# A nanobody against a DUF3237 family protein

The surface covered by this nanobody was a stretch of strands and neighboring loops on a DUF3237 family protein from Nitrososphaerota, where hydrophobic side chains lay among polar and charged ones. All structures and outcomes here were computed, and no affinity was measured.

Target sequence, possibly a single domain of the protein: MGLGEKLFEEAGKITAFKVIKVHPFEGTTTEVTFRSDIRGIGRFPNGKNVASGTMTKYPHGIIDAAWQGTLTTEHGEEFMWWGHEKSGVLKDGKIRGLNIVTGFTNSENLSWMNKLIIVVELAASVYSDEFCATAYEWSIAAG

Starting nanobody: EVQLVESGGGLVQAGGSLRLSCVASGITEMSNFMAWYRQPPGNERDWVATILGSFTNYADSVKGRFTVSRDNAKNTLYLQMNSLEPEDTATYYCWDYYFDIWGQGTLVTVSS

Folding the sequences together gives this model.
């Protein structure tokens, strides 16, 4: 049980942000939006993703974020998703973390996606508004 | 050892202009996410402006009068302050969001 098939690769860019709170111990909260391109692997579709969320950065470079978004496939199908991110700022300015994603679609062709638990490994930098990621299915079925 | 150093503060008459600078020392590069805050005498620190890459945001009280910018070649963040008012009197601080580094501050006094 653990990471299963690779589902997609993602390349994205922050498109807006707004600081809503700064506190030395409770962290700094921002509202953030991003866009990304999704390159599907296997049966996962290609598409474009638009998302918004709330990101809180704590002391020592710890980041929590809650995301919601819509993946629009190249065929116009929609997968609405929700995610929870835990990531960290490393001393060299790299940002590494995971976003755990579930979602929903009304598309019959993509209904298999309604059962997915998606683990998104993200890579970003404090020096850039761009990020990349690789996503995997978390297998909940016994072997 | 790692510091943000503000400069350019001073005494200026109302209606005047001032440009603040914030230079990183002891690090190779400021992060992409920088901000300016100010602390009026006897008050809390207030947010002034934020820059992330090319995106900027401003507090309503300074919008249209202040402009944040950066020069990556000089590792320097700027705050251009125009049409200054006595209410702008404060110690101004720069802040690096990702590294959690504050500068020591530079005092701006706007006289009527």
């Amino acid at each position: 049980m653990g990471l299963g098939e690779k589902l997609f690769e993602e390349a994205g860019k922050i498109t807006a942000f707004k600081v809503i709170k700064v506190h030395p111990f409770e962290g700094t909260t921002t509202e953030v939006t991003f866009r990304s391109d999704i390159r599907g692997i296997g049966r996962f579709p290609n598409g474009k993703n638009v998302a918004s969320g709330t990101m809180t950065k704590y002391p020592h470079g710890i980041i929590d974020a809650a995301w919601q978004g819509t993946l629009t496939t190249e065929h116009g199908e929609e997968f609405m998703w929700w995610g929870h991110e835990k990531s960290g700022v490393l001393k060299d300015g790299k940002i590494r973390g995971l976003n755990i994603v579930t979602g929903f679609t009304n598309s019959e062709n993509l209904s298999w996606m309604n059962k997915l638990i998606i683990v998104v490994e993200l890579a970003a930098s404090v020096y850039s508004d761009e990020f990349c990621a690789t996503a995997y299915e978390w297998s909940i079925a016994a072997g | 050892e790692v510091q943000l150093v503000e400069s350019g503060g001073g005494l200026v008459q109302a209606g005047g202009s001032l440009r603040l600078s914030c230079v990183a020392s002891g690090i190779t590069e400021m992060s992409n996410f920088m901000a300016w805050y100010r602390q009026p005498p006897g008050n809390e620190r207030d947010w002034v402006a934020t820059i992330l890459g090319s995106f900027t945001n401003y507090a309503d009280s300074v919008k249209g009068r202040f402009t944040v910018s950066r020069d990556n070649a000089k590792n320097t963040l700027y705050l251009q302050m125009n049409s200054l008012e006595p209410e702008d009197t404060a110690t101004y601080y720069c802040w690096d969001y990702y590294f959690d580094i504050w500068g020591q501050g530079t005092l701006v006094t706007v006289s009527s």

Residues are numbered sequentially along each chain, not by an antibody scheme. Every swap was made in the binder, and each mutant was built on and compared with the running best.

## S54->R

Binder S54, in CDR2, had no steady contact with the target. With S54->R, affinity was predicted to stay about where it was, and the starting design was kept.

The arginine formed a salt bridge with target D129 but also came close to the like charge of target K13. Attraction and repulsion may have cancelled.

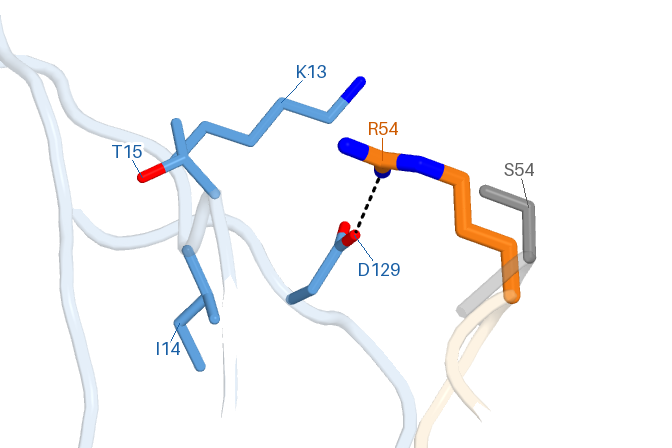
S54->R near target K13 and D129, with the old side chain in gray, the new one in orange and target residues in blue. Each close-up shows one of several predicted models, with close polar atoms joined by dashes; a bond that most other predictions lack is treated as absent in the text.

## N32->L

Binder N32, in CDR1, lay against target Y127 and S128 and shared a backbone hydrogen bond with target V126. The swap pushed predicted binding upward, and this mutant became the running best.

Leucine kept those contacts and also reached target D129. It is close to asparagine in size but nonpolar, so it probably lay against the loop without the cost of stripping water from an amide.

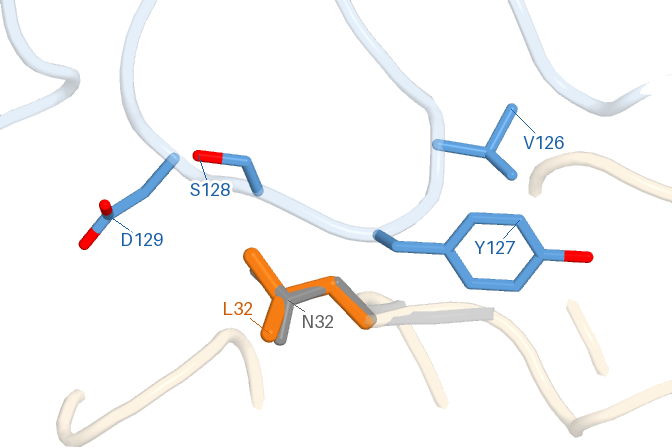
N32->L beside target V126, Y127, S128 and D129.

## D100->N

Binder D100, in CDR3, only grazed target K57 in the running best, although the two had formed a salt bridge in the starting model. Engineered into this background, D100->N loosened modelled binding and was dropped.

The asparagine brushed target K57 and P59. Losing a loose attraction to the lysine may have been the cost here, though such light contacts gave little to go on.

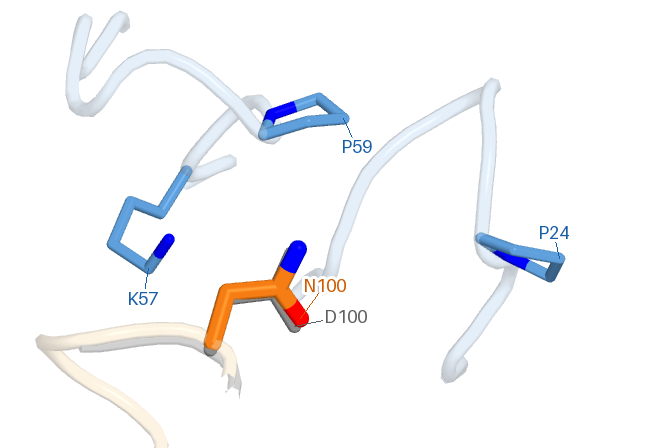
D100->N with target P24, K57 and P59.

## L32->Y

Binder L32 rested on target Y127, S128 and D129, with its backbone bonded to target V126. With tyrosine in its place, expected affinity fell sharply, so leucine stayed.

Tyrosine touched the same residues and kept the hydrogen bond, so the contacts did not explain the loss. The larger, rigid ring may have fitted the loop less comfortably.

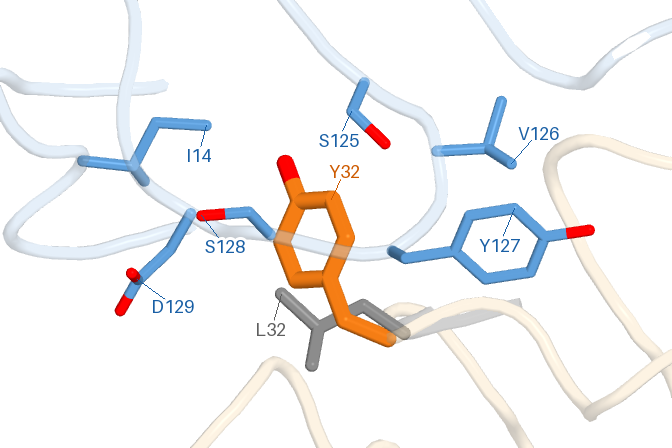
L32->Y beside the target stretch from S125 to D129.

## Y98->E

Binder Y98, in CDR3, leaned on target I95 and V126. Glutamate drove predicted binding far downward and was not kept.

The mutant could not be placed on the target with confidence. A carboxylate is costly to bury against aliphatic side chains, and it probably replaced little of the ring's packing.

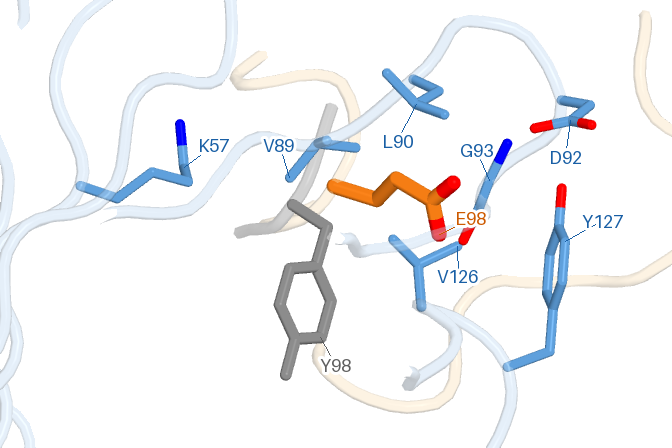
Y98->E laid onto the earlier design's pose, near target V89, G93 and V126.

## F33->R

Binder F33, in CDR1, sat on target F17, V19 and T30. Built into the running best, F33->R greatly weakened computed binding, and phenylalanine was retained.

No reliable binding mode emerged. The likely trouble was that a charged, flexible side chain had replaced a ring on a mostly nonpolar patch.

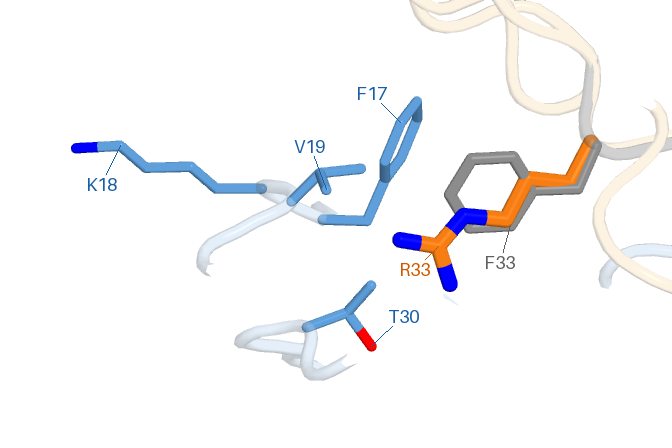
F33->R laid onto the earlier design's pose, with target F17, V19 and T30.

## L52->F

Binder L52, in CDR2, touched target I14 and F17. With L52->F, affinity was predicted to increase, and the mutant took over as the running best.

Phenylalanine had the same partners, and its broader face probably covered them better. Contacts also shifted elsewhere: binder W47 reached target V22, and binder N57 met target V19 and hydrogen-bonded to its backbone. Binder T50 left target F17, while binder W95 left target V22 and T28. Part of the gain may have come from this resettling.

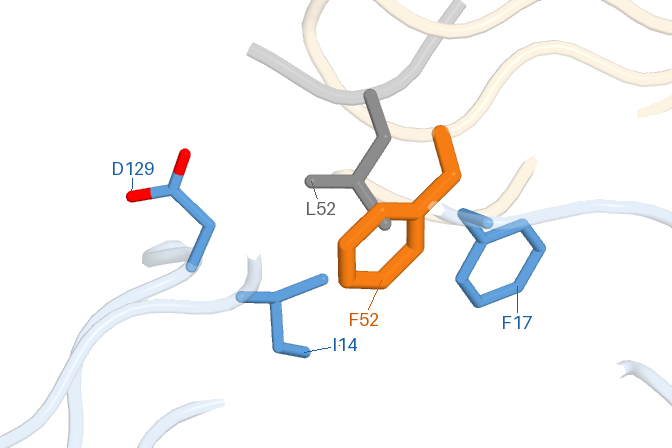
L52->F with target I14, F17 and D129.

## Y98->F

Binder Y98 now contacted target V89 as well as I95 and V126. Removing its hydroxyl sent modelled binding steeply downward, and tyrosine was kept.

Phenylalanine stayed on target I95 and V126 but lost V89. Binder Y97 gained packing against target K57, but binder W47 lost target V19, and binder N57 lost target K18 and its hydrogen bond to the backbone of target F17. The hydroxyl had shown no hydrogen bond to the target, so it may have mattered for reach or for seating the binder as a whole.

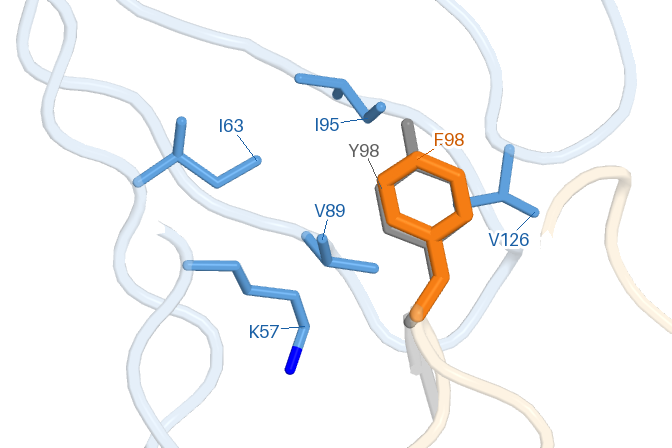
Y98->F among target K57, I63, V89, I95 and V126.

## T28->N

Binder T28, in CDR1, made only glancing contact with target Y127. Introduced into the running best, T28->N roughly preserved predicted binding and was not carried forward.

The asparagine skimmed target K91 and Y127, and binder F52 picked up target D129. Exchanging small polar residues at the rim probably changed little that was buried.

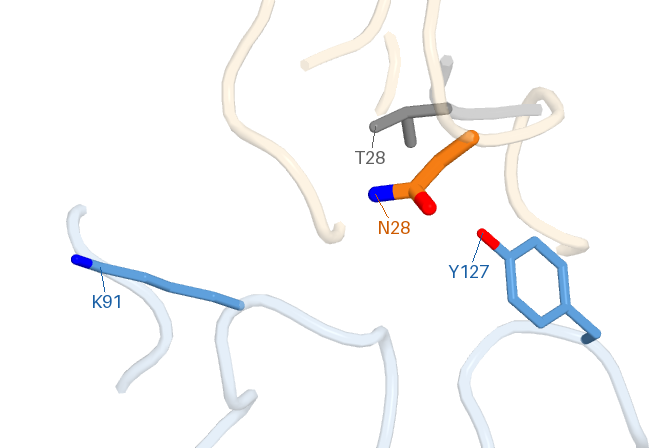
Binder T28->N near target K91 and Y127.

## F33->W/Y97->I/D100->N

In the running best, binder F33 touched target F17. Binder Y97, in CDR3, lay on target T28, and its backbone hydrogen-bonded to target K57. Binder D100 formed a salt bridge with that lysine, touched target P59 and bonded to the backbone of target H60. With all three swaps, expected affinity rose, and the mutant became the running best.

W33 spread across target F17, T28, T30, M55 and K57. I97 kept the backbone bond but left target T28, while N100 gave up the salt bridge and bonded to the backbone of target P59. Elsewhere, binder Y37 gained a hydrogen bond to the backbone of target V22, binder W95 returned to that valine, and the backbone of binder Y98 bonded to target K57. The smaller residue at 97 may have made room for the indole, but this mutant could not assign credit to any one swap.

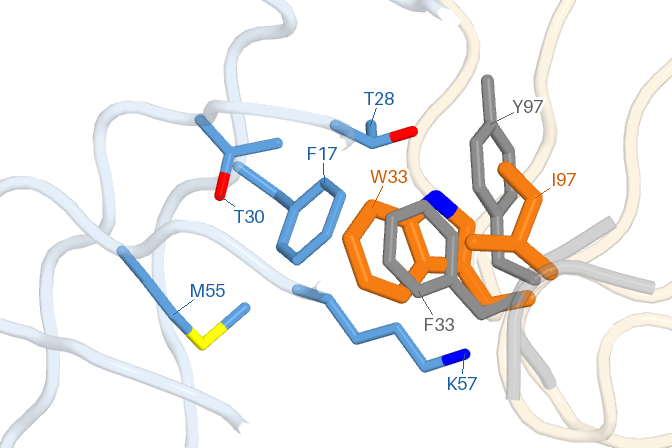
F33->W and Y97->I with target F17, T28, T30, M55 and K57.

## L32->D

Binder L32 still lay along target Y127, S128 and D129 and bonded to the backbone of target V126. Aspartate pushed computed binding far downward and was discarded.

The model found no dependable placement. Aspartate resembles leucine in shape, so the likely problem was its charge, which would have been partly buried and close to target D129.

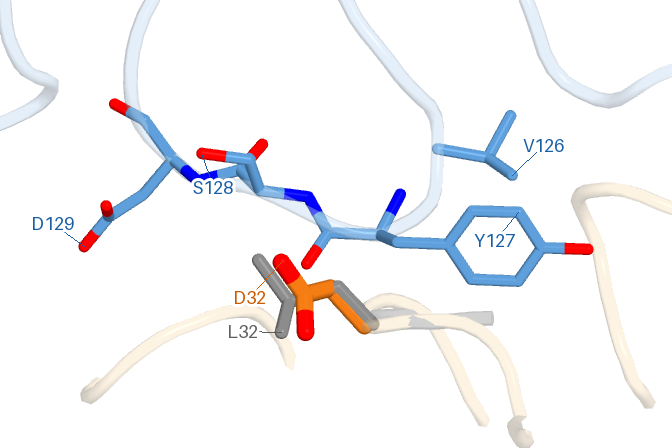
L32->D laid onto the earlier design's pose, beside target V126 through D129.

## Y98->I

Binder Y98 covered target V89, I95 and V126, with its backbone bonded to target K57. Engineered into the running best, Y98->I loosened predicted binding severely, so tyrosine remained.

Isoleucine kept the backbone bond and both valines but lost target I95, and binder N100 lost its hydrogen bond to target P59. Hydrophobicity alone appeared insufficient, since neither isoleucine nor phenylalanine had spanned the whole patch.

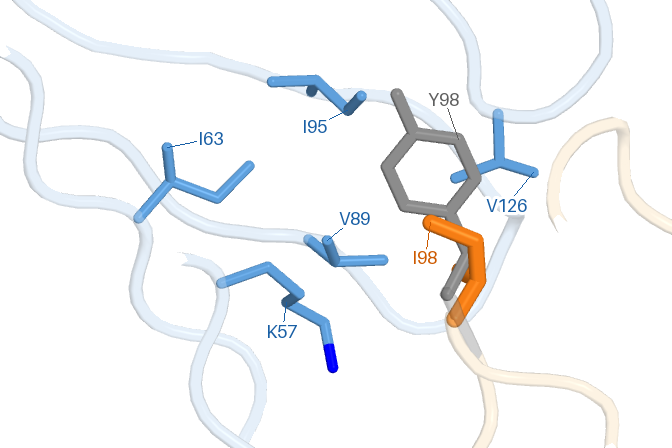
Y98->I among target K57, V89, I95 and V126.

## F52->L/F99->E/N100->L

Binder F52 contacted target I14, F17 and D129. In CDR3, binder F99 rested on target G93, V126 and Y127, and binder N100 touched and hydrogen-bonded to target P59. With these swaps, affinity was predicted to drop heavily, and none was kept.

The complex could not be modelled with confidence. Putting a charge in place of the F99 ring was a plausible cause, but the mutant also undid the favorable swap at 52 and removed the amide at 100, so the effects could not be separated.

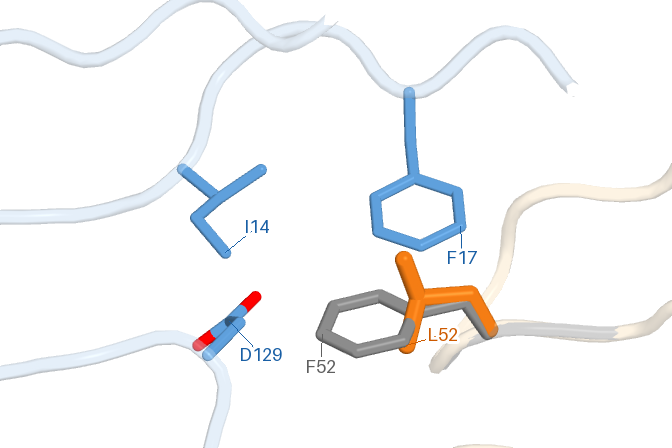
F52->L laid onto the earlier design's pose, with target I14, F17 and D129.

## I97->R

Binder I97 engaged the target only through a backbone hydrogen bond to K57. Arginine took modelled binding a long way downward, and isoleucine stayed.

No trustworthy pose was found. Although arginine has the same backbone, its side chain probably brought positive charge too near target K57, or crowded binder W33.

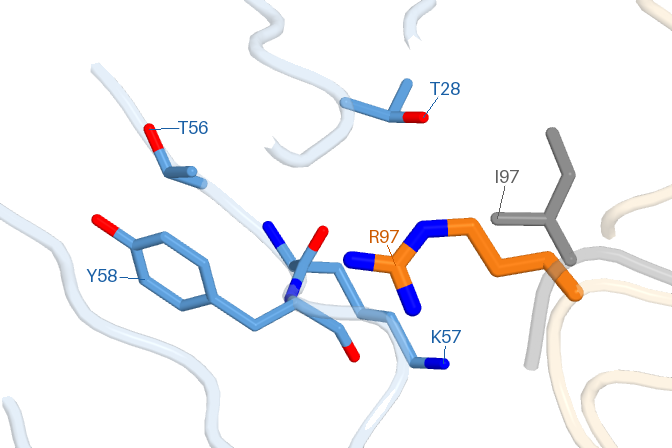
I97->R laid onto the earlier design's pose, near target T28, T56, K57 and Y58.

## S31->T

Binder S31, in CDR1, touched target V126. Placed in the running best, S31->T left expected binding essentially intact and was not adopted.

Threonine kept that contact, and binder F99 additionally reached target V89. There seemed to be room for a methyl group but little to gain from it.

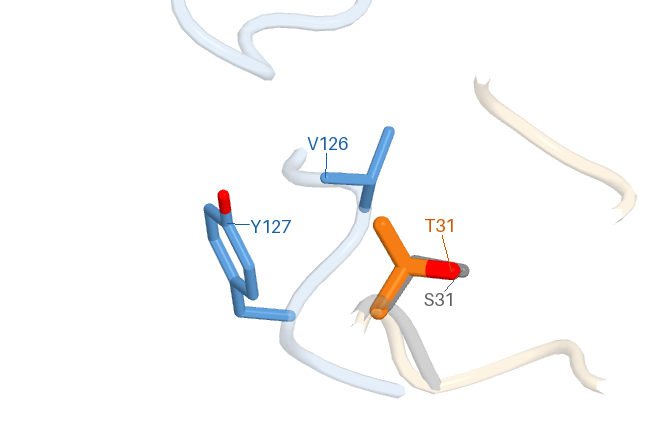
S31->T beside target V126 and Y127.

## S31->M/W95->E/Y98->I

Binder S31 touched target V126, and binder W95, in CDR3, lay on target V22 and P24. Binder Y98 spanned target V89, I95 and V126 and bonded to target K57 through its backbone. With the three swaps together, predicted affinity decreased greatly, and the running best stood.

The mutant's position on the target was uncertain. Y98->I had been very damaging alone and could have accounted for the result. Glutamate at 95 also looked ill suited to valine and proline, but neither it nor the methionine was tested separately.

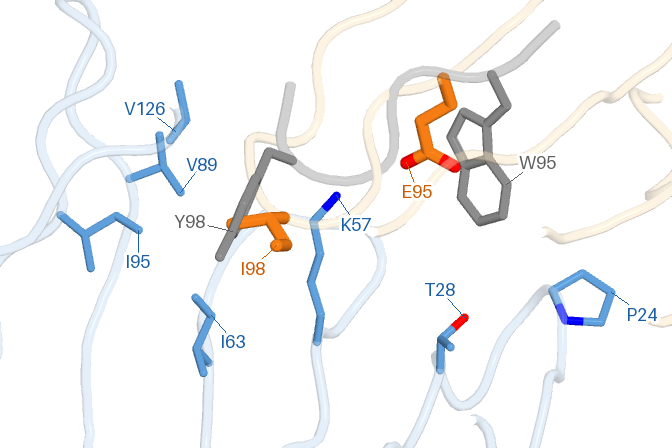
Y98->I and W95->E with target P24, T28, V89, I95 and V126.

## N100->D

Binder N100 lay against target P59 and hydrogen-bonded to its backbone. Restoring aspartate moved computed binding hardly at all, and asparagine was retained.

D100 regained the salt bridge with target K57 and the bond to the backbone of target H60, while binder Y98 lost its backbone bond to that lysine. The two arrangements appeared about equivalent in this background. That suggested the earlier triple mutant owed its gain to F33->W, Y97->I or both.

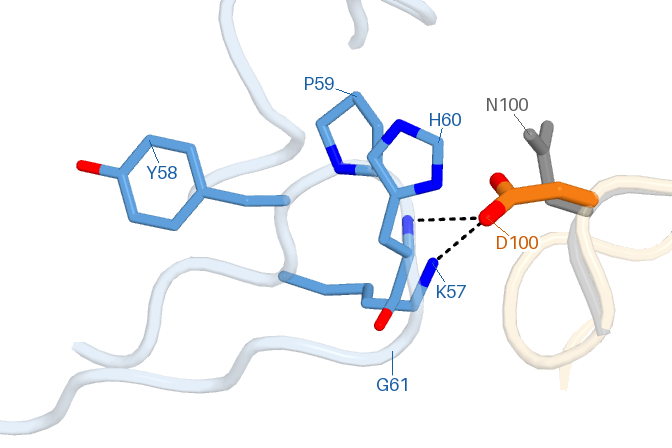
N100->D near target K57, P59 and H60.

## The resulting design

The best design overall carried N32->L/F33->W/L52->F/Y97->I/D100->N. It had a confidently modelled interface and was predicted to bind far better than the starting nanobody.

Final sequence: EVQLVESGGGLVQAGGSLRLSCVASGITEMSLWMAWYRQPPGNERDWVATIFGSFTNYADSVKGRFTVSRDNAKNTLYLQMNSLEPEDTATYYCWDIYFNIWGQGTLVTVSS

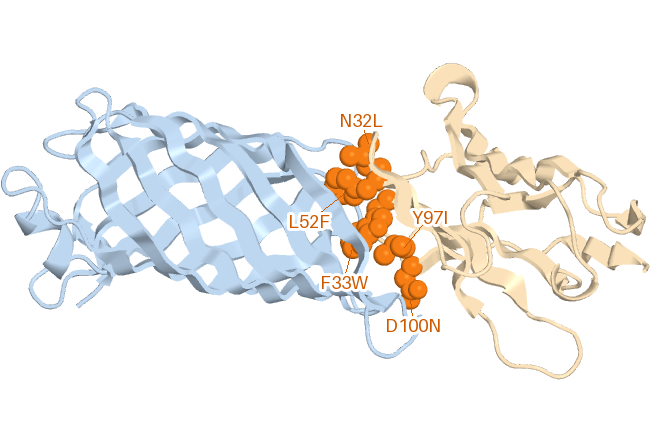
The final complex, with the target in pale blue, the binder in pale orange and the side chains that differ from the start as orange spheres.

## What the target wants from a binder

The predictions favored aromatic cover of the target's nonpolar patches. Binder 52 did better with phenylalanine than leucine against target I14 and F17. Binder 33 suited a ring over target F17, with tryptophan reaching M55 and K57 in a design that also had isoleucine at 97. Binder 98 was especially demanding: across target V89, I95 and V126, no replacement tried came close to tyrosine. Binder W95 and F99 covered further nonpolar surface, although neither was changed alone.

Along the target loop from V126 to D129, the models preferred a medium-sized nonpolar residue at binder 32, with leucine ahead of asparagine, tyrosine and aspartate. Binder 100 accepted asparagine or aspartate in the final background, though aspartate had done better in an earlier one. The swaps tried singly at binder 28, 31 and 54 made little difference.

The predictions argued most consistently against putting charge into the center of the interface, whether aspartate at binder 32, arginine at 33 or 97, or glutamate at 98.